Engineer: The target is the type III secretion chaperone SycN, from Betaproteobacteria: MTPMIASTLEEFGRSIGMDALATDATGTLSLRLGRERRLSFHASNTGVLLMLSAPLAAGNQLETKCRALTLCRLSQGWHLPVRAGLTSDGHLVFTTQLEAREFRLHVLEQACELLGHLHDQIHFQG

The starting minibinder is: MSESDNVIFLEVFKNEDGTMRIEISDFNPGGLEENKAVLDMPEDEGLRLLEYILESSPSTPEEMLEALEAKSPKYAEIFRRAISR

Folding the sequences together gives this model.
């Protein structure tokens, strides 16, 4: 993990009231946000894969998944490319890849805001 | 099932010639490894496959392979090769 990634994670931790945020030896950091959401970082030499996951509500799952894919296709209006996926336990994930040179606090905060907004958009209508 | 860390990503595009592209990725954070299958097909075939995938919700590579094999063995083979090294 580069010093820039470590420094940015420390700054991010302070901005959300958490000290000493750091990845483990494999480059992974996972945070619970409230009761349902999990924010995870997967760092490598080339960048950081940022994931925000949440469980799918029992009803309207097909429509929710279609909306998720539609929102990702409309990513031309987003400042970061986004992909949708499922974890092995069936949670819905939105993810974006951040380059190591661009992994700064303001970019990270914008990415987190975007991923959270996407979950709000599908959850609000489901 | 023992694949608690894997994530299956799905991306859908419409190509300029009217065909559909479905990209299916298997991300394994333990090795920081992502394997991607790129499937191109006529739009009507793609919509049927996409609906099946979303309804069955395969969330592991093994589940995805089973779903693809049941609907489109040729695309299952493409995915199998992508997740195998």

Analyst: All structures and binding outcomes here are computed predictions, not measurements.

Engineer: Round one is P29D+S57K, in the binder's loops. Pro29 rests against target His42, and Ser57 hydrogen-bonds to target Lys65. Does the variant bind less or more avidly than the start?

Analyst: Far less avidly, by prediction, so the start remains the baseline. No reliable complex emerges. Lysine at 57 might repel target Lys65, though either mutation could be responsible.

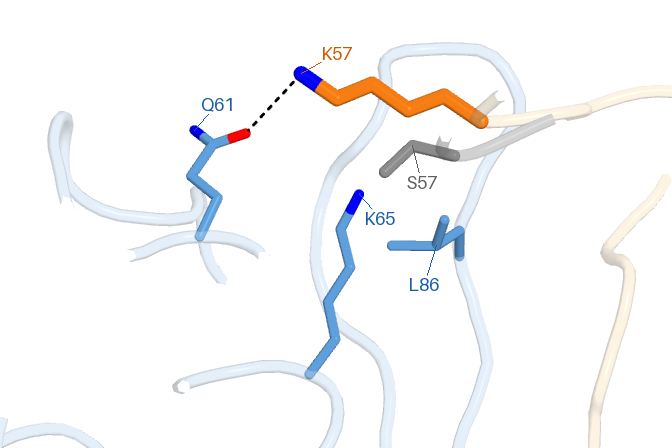
S57K near target Gln61, Lys65 and Leu86, with the old side chain gray, the new one orange and target residues blue. Here and below, any dashes link polar atoms that lie close in one sampled model; a bond that most other predictions lack is treated as absent in the text.

Engineer: Binder Ile8 pairs its backbone with target Leu86, Ser57 bonds to target Lys65, and Thr60 touches target Ser88. Does I8H+S57E+T60N weaken binding?

Analyst: Yes, predicted binding falls sharply, and the binder's placement becomes uncertain. Polar histidine may suit the pairing strand poorly, but its effect isn't isolated.

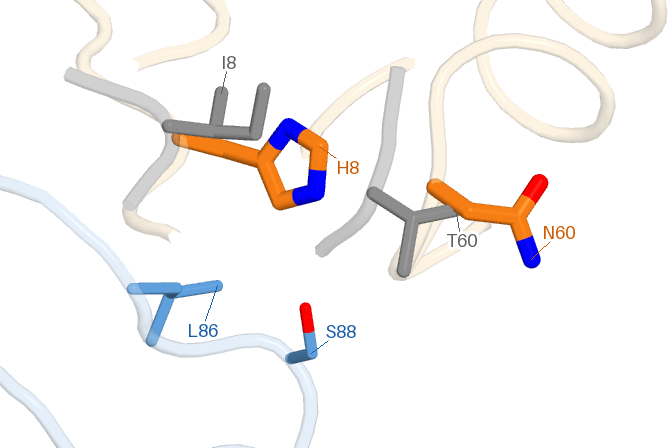
I8H and T60N beside target Leu86 and Ser88.

Engineer: Val7, on the binder's first strand, meets target Met51, and its loop residue Leu32 meets target Ser44. How does V7F+L32I change binding?

Analyst: It severely erodes predicted binding. Phe7 reaches target Met51 and Thr87, while Ile32 only grazes the surface. The ring may be too bulky, or the looser loop may matter.

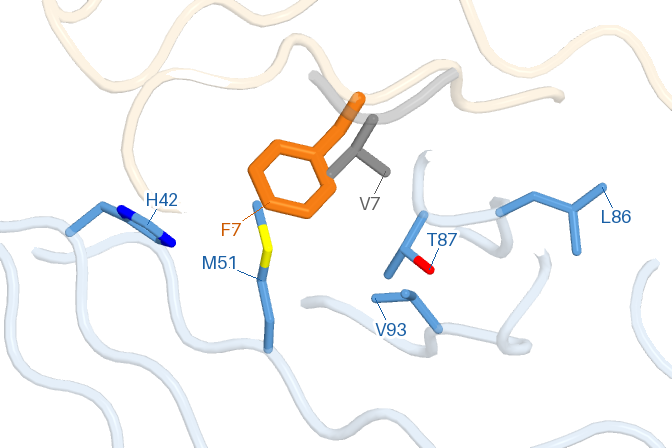
V7F among target His42, Met51, Leu86, Thr87 and Val93.

Engineer: Binder Asp5 skims target Ser88, Glu11 lies against target Arg83, and Val12 brushes target Leu69 and Arg73. What would you anticipate from D5A+E11F+V12I?

Analyst: A large predicted decline. Phe11 spreads over target Cys72, Gln76, Val82 and Arg83, and Ile12 settles on target Leu69, while binder Ser59 loses a hydrogen bond to target Ser88. These contacts don't explain so large a drop.

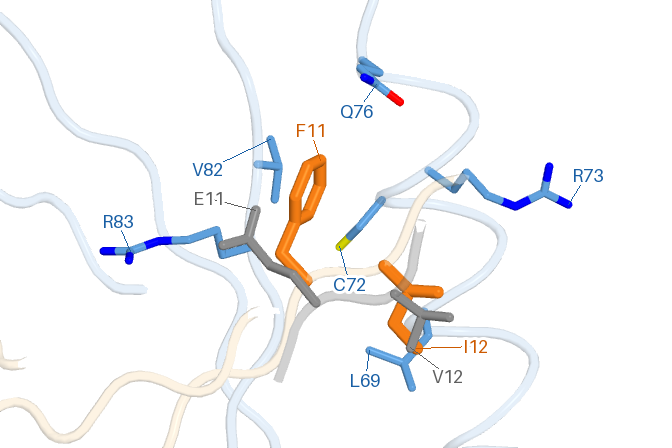
E11F and V12I with target Leu69, Cys72, Arg73, Gln76, Val82 and Arg83.

Engineer: Binder Asp5 and helix residue Leu50 only graze target Ser88 and Leu69, respectively. Is D5Q+L50V a less or more avid binder?

Analyst: About equally avid in the prediction, so neither mutation is kept. Gln5 hydrogen-bonds to target Asp89, and Val50 stays marginal. A loop hydrogen bond may gain little when it competes with water.

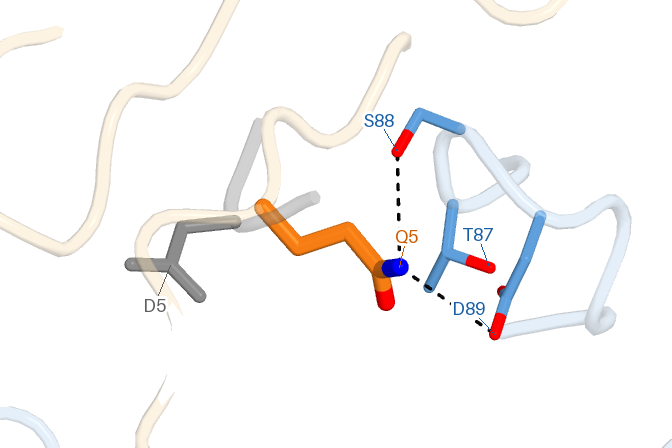
D5Q beside target Thr87, Ser88 and Asp89.

Engineer: Binder Glu3, in a loop, skims target Ser88, while Leu47, in the first helix, has no lasting target contact. Does E3N+L47R weaken binding?

Analyst: No, it strengthens predicted binding and becomes the baseline. Asn3 holds no contact, and Arg47 sits near target Arg83's neighbour on the surface of the complex, the like-charged target Arg73, so the benefit may be indirect. Binder Val7 gains target Val93, Ser56 gains a backbone hydrogen bond to target Lys65, and binder Glu33 replaces Glu34 in bridging to target Arg83.

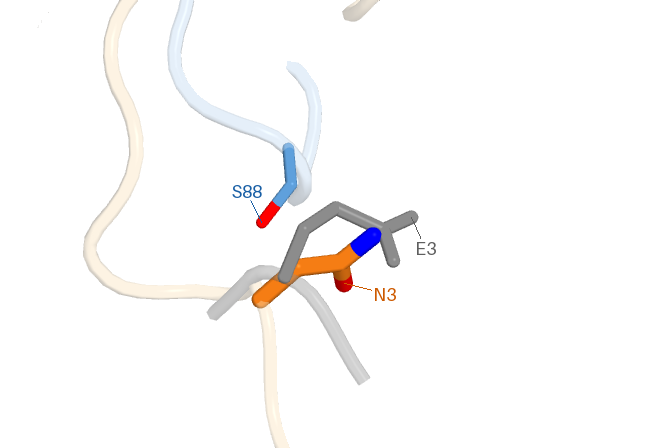
E3N near target Ser88.

Engineer: Binder Phe9 lies across target Met51, Arg83, Gly85 and Thr95, and Ser57 bonds to target Lys65. What does F9Y+S57D do to binding?

Analyst: It greatly erodes it in the model. Tyr9 hydrogen-bonds to target Thr95 and Asp57 forms a salt bridge with target Lys65, but binder positions 7, 9 and 27 all leave target Met51. The polar gains probably cannot repay the lost hydrophobic packing.

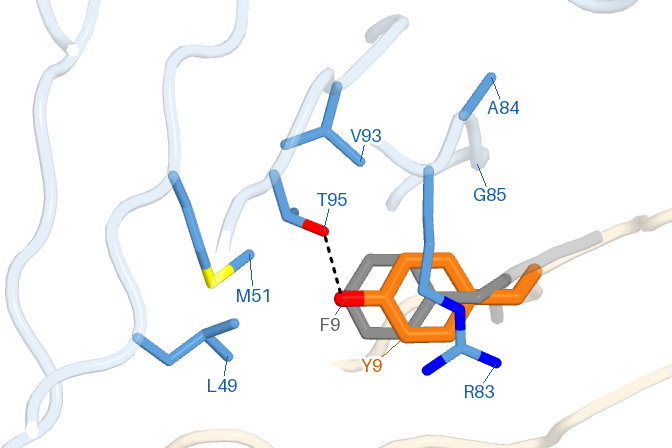
F9Y among target Met51, Arg83, Ala84, Gly85 and Thr95.

Engineer: Binder Ile8 both pairs with and leans on target Leu86, and Glu11 touches target Arg83. What do you expect from I8D+E11D?

Analyst: A steep predicted decline, with no dependable binding arrangement. Aspartate is a poor strand former, and at position 8 it would put charge against a leucine. Both effects could contribute.

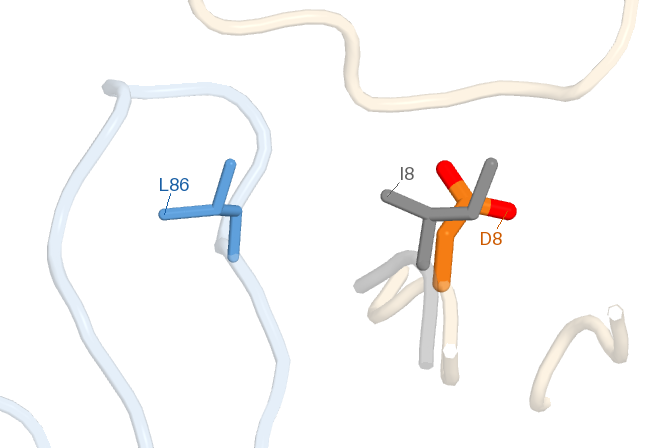
I8D beside target Leu86.

Engineer: Next is S57P+S59T, in the binder loop where Ser57 bonds to target Lys65 and Ser59 touches target Ser88. Less or more avid?

Analyst: Much less avid, as computed. Pro57 contacts target Lys65 and Leu86 without the hydrogen bond, Thr59 keeps target Ser88, and binder Phe9 loses target Met51. A stiffer loop may shift the interface.

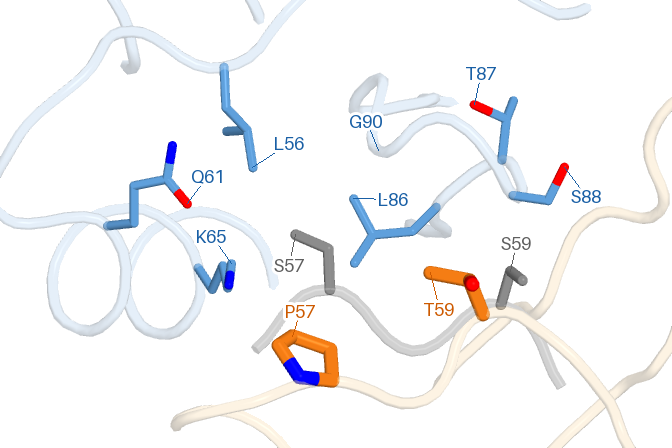
S57P and S59T near target Lys65, Leu86, Thr87 and Ser88.

Engineer: Binder Glu11 touches target Arg83, and Phe27, on the second strand, covers target His42, Leu49 and Met51. Does E11P+F27S weaken binding?

Analyst: Yes, drastically in the prediction, which finds no convincing complex. Proline may disrupt the strand, while serine removes a broad hydrophobic surface. Either could suffice.

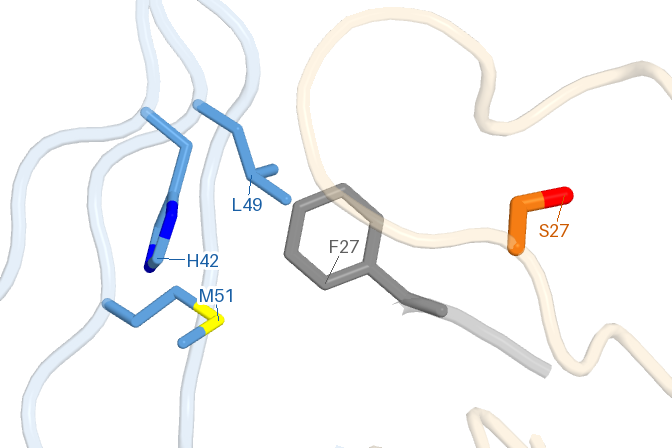
F27S with target His42, Leu49 and Met51.

Engineer: Binder Glu11 still meets target Arg83, and helix residue Glu43 forms a salt bridge with target Arg73. How does E11Q+E43Q change binding?

Analyst: It boosts predicted binding, and both mutations join the baseline. Gln11 stays on target Arg83, Gln43 gives up its bridge, and binder Phe13 gains target Gln76. Binder Arg47 is no longer near target Arg73, and that relief may help offset binder Asn6 losing its backbone bond and Val7 leaving target Met51.

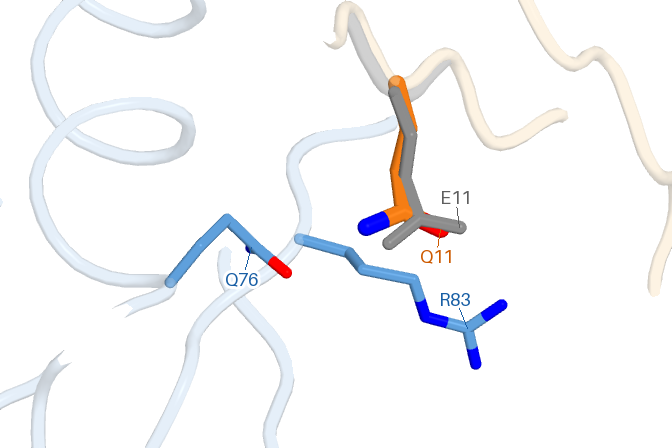
E11Q beside target Gln76 and Arg83.

Engineer: In the binder's loops, Asn3 has no stable partner and Glu33 bridges to target Arg83. What would you anticipate from N3D+E33D?

Analyst: A predicted decline. Asp3 brushes target Ser88, Asp33 keeps the bridge, and binder Ser25 gains a hydrogen bond to target Arg83. The contacts offer no clear cause.

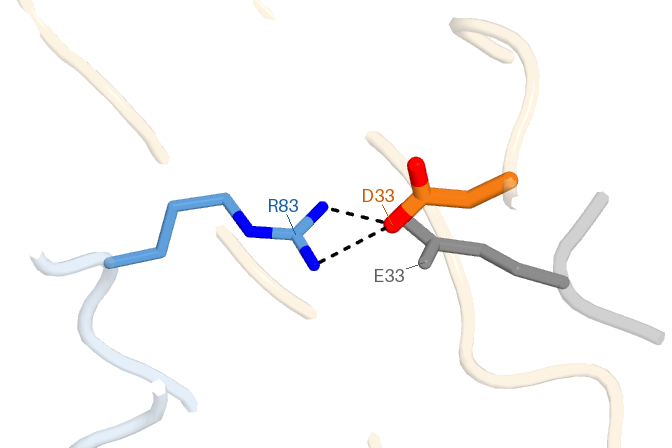
E33D beside target Arg83.

Engineer: Binder Val7 sits on target Gly85 and Val93, Gln11 on target Arg83, and Ser57 bonds to target Lys65. Does V7L+Q11N+S57I bind less or more avidly?

Analyst: Far less avidly by prediction, with no trustworthy placement. Leucine, like phenylalanine earlier, may overfill position 7, and isoleucine lacks serine's hydroxyl, but the causes can't be separated.

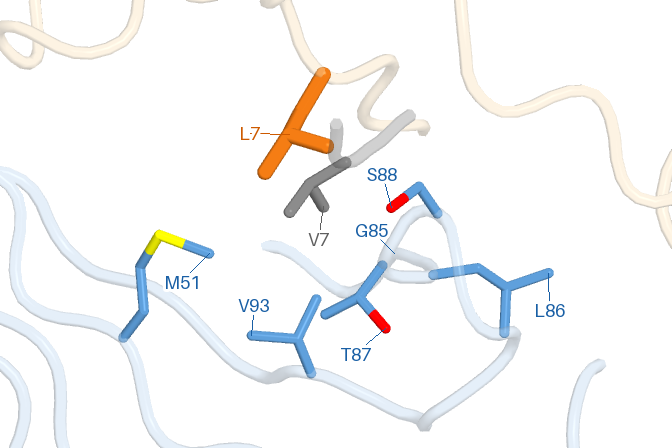
V7L among target Met51, Gly85, Leu86, Thr87 and Val93.

Engineer: Binder Ile8 pairs and packs with target Leu86, and Glu33 bridges to target Arg83. Does I8L+E33D weaken binding?

Analyst: Yes, modelled binding drops heavily. Leu8 loses the backbone bond and only skims the target strand, while Asp33 keeps its bridge and touches target Leu49. E33D also appeared in a milder loss, so I suspect position 8, where beta-branched isoleucine favors a strand.

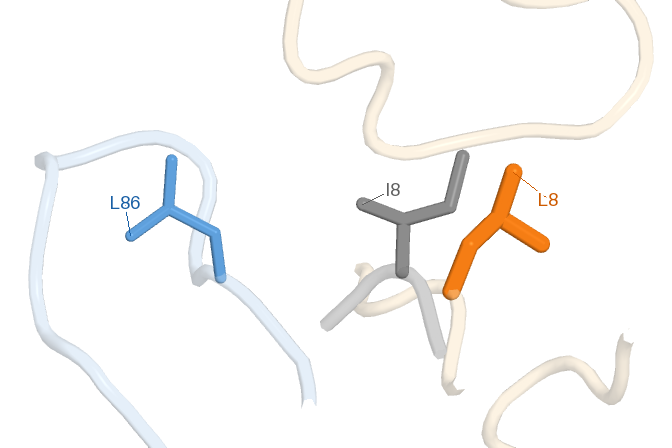
I8L beside target Leu86.

Engineer: Binder Ser4 grazes target Ser88 and Asp89, Ser25 on the second strand grazes target Arg83, and Pro29 rests on target His42. What does S4E+S25D+P29E do?

Analyst: It boosts computed binding and becomes the baseline. Asp25 forms a salt bridge with target Arg83 as binder Glu33 lets go, Glu4 brushes target Arg38 and Thr87, and Glu29 has no steady partner. Binder Asn6 regains its backbone bond to target Ser88, and Phe9 adds target Ala84 and Val93. The new bridge may seat the strands better, though no mutation earns sole credit.

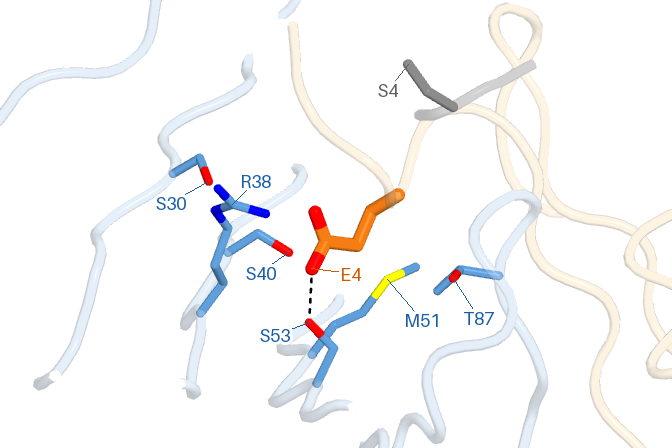
S4E near target Arg38 and Thr87, with the old binder laid onto the new pose.

Engineer: Binder Val7 touches target Gly85 and Val93, which Phe9 also covers, along with target Met51, Arg83, Ala84 and Thr95. What do you expect from V7T+F9Y?

Analyst: A large predicted decline, with no well-defined complex. Each mutation brings a hydroxyl to a mostly nonpolar patch, where burying it is probably costly.

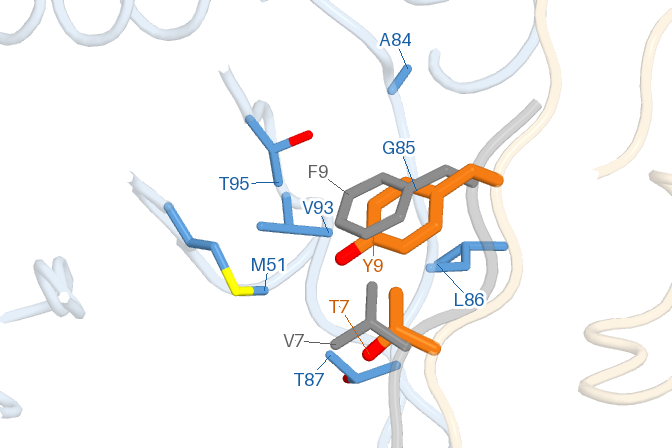
V7T and F9Y with target Met51, Ala84, Gly85, Val93 and Thr95.

Engineer: Binder loop residue Gly30 has no lasting target contact, and helix residue Glu51 skims target Leu62. Is G30E+E51R less or more avid?

Analyst: Less avid, as modelled. Arg51 bridges to target Glu63 and Glu30 stays free, but binder Phe9 loses target Ala84 and Leu32 loses target Leu49. Replacing a flexible glycine may strain the loop.

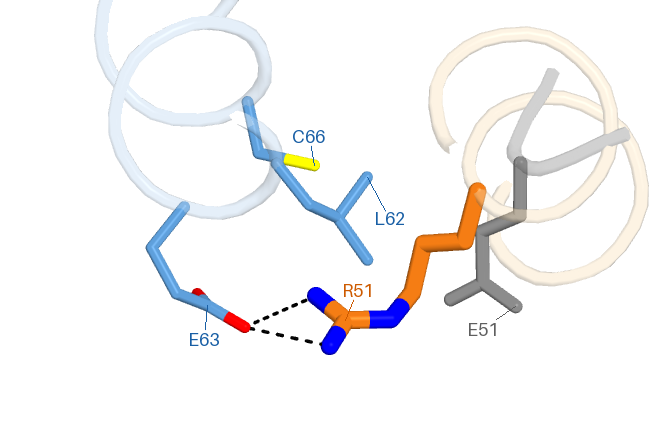
E51R near target Leu62, Glu63 and Cys66.

Engineer: Asp26 and Leu39, on the binder's second and third strands, make no steady target contact. Does D26A+L39K weaken binding?

Analyst: Yes, the predicted loss is large. Neither new residue engages the target, and the small shifts elsewhere explain little. The mutations might disturb the binder's own fold.

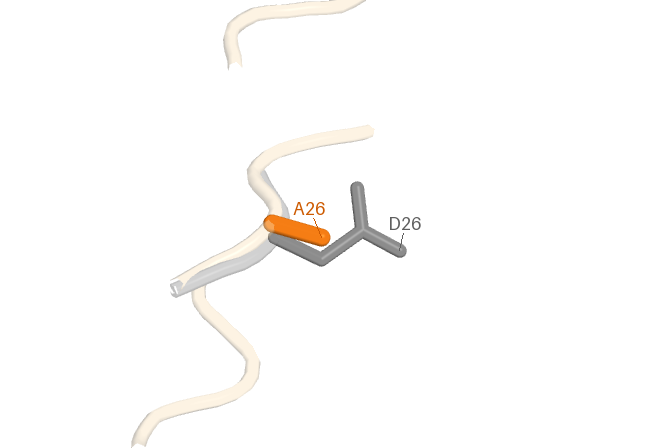
D26A, with no target residue close enough to be drawn.

Engineer: Binder Asn6 pairs its backbone with target Ser88, and Glu51 skims target Leu62. How does N6T+E51R change binding?

Analyst: It erodes predicted binding. Thr6 keeps the pairing and Arg51 rests on target Leu62, but binder Val7 loses target Val93, which may be the cost. E51R appears in two declines, though never alone.

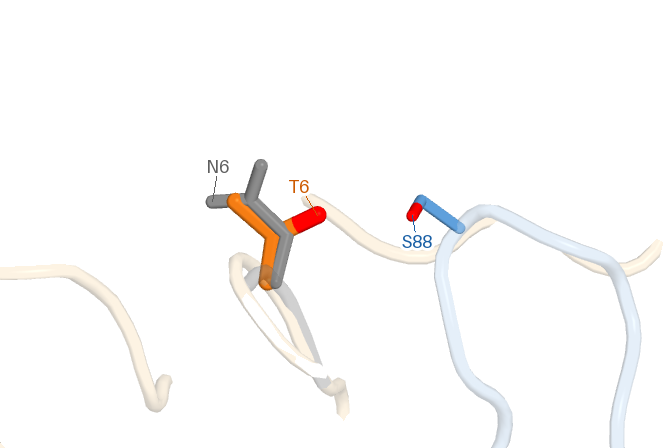
N6T beside target Ser88.

Engineer: Which design is best overall?

Analyst: The baseline carrying E3N+S4E+E11Q+S25D+P29E+E43Q+L47R. It has a confidently modelled interface and is predicted to bind far better than the start: MSNEDNVIFLQVFKNEDGTMRIEIDDFNEGGLEENKAVLDMPQDEGRRLLEYILESSPSTPEEMLEALEAKSPKYAEIFRRAISR

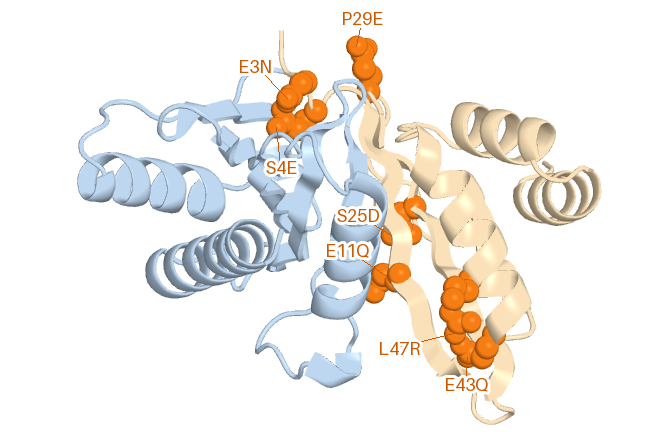
The whole final complex, with the target pale blue, the binder pale orange and side chains that differ from the start as orange spheres.

Engineer: What does this target want from a binder?

Analyst: The predictions favor a strand that pairs with the target's own, joining the backbones of binder Asn6, Ile8 and Leu10 to target Ser88, Leu86 and Ala84. They favor isoleucine at 8, compact valine at 7, and phenylalanines at 9 and 27 over the hydrophobic patch around target Leu49, Met51 and Val93. Target Arg83 is best served by neutral Gln11 lying against it, with Asp25 and Glu34 supplying the binder's salt bridges. Binder Leu54 and Ser57 hold target Lys65, while Ser59 fits against target Thr87 and Ser88.

They disfavor extra bulk at 7, hydroxyls at 7 and 9, poor strand formers in the pairing strand, and losing Phe27 or Ser57. Even residues away from the target can matter, and a new salt bridge need not repay lost packing. Since every round combines mutations, these preferences for individual positions remain inferences.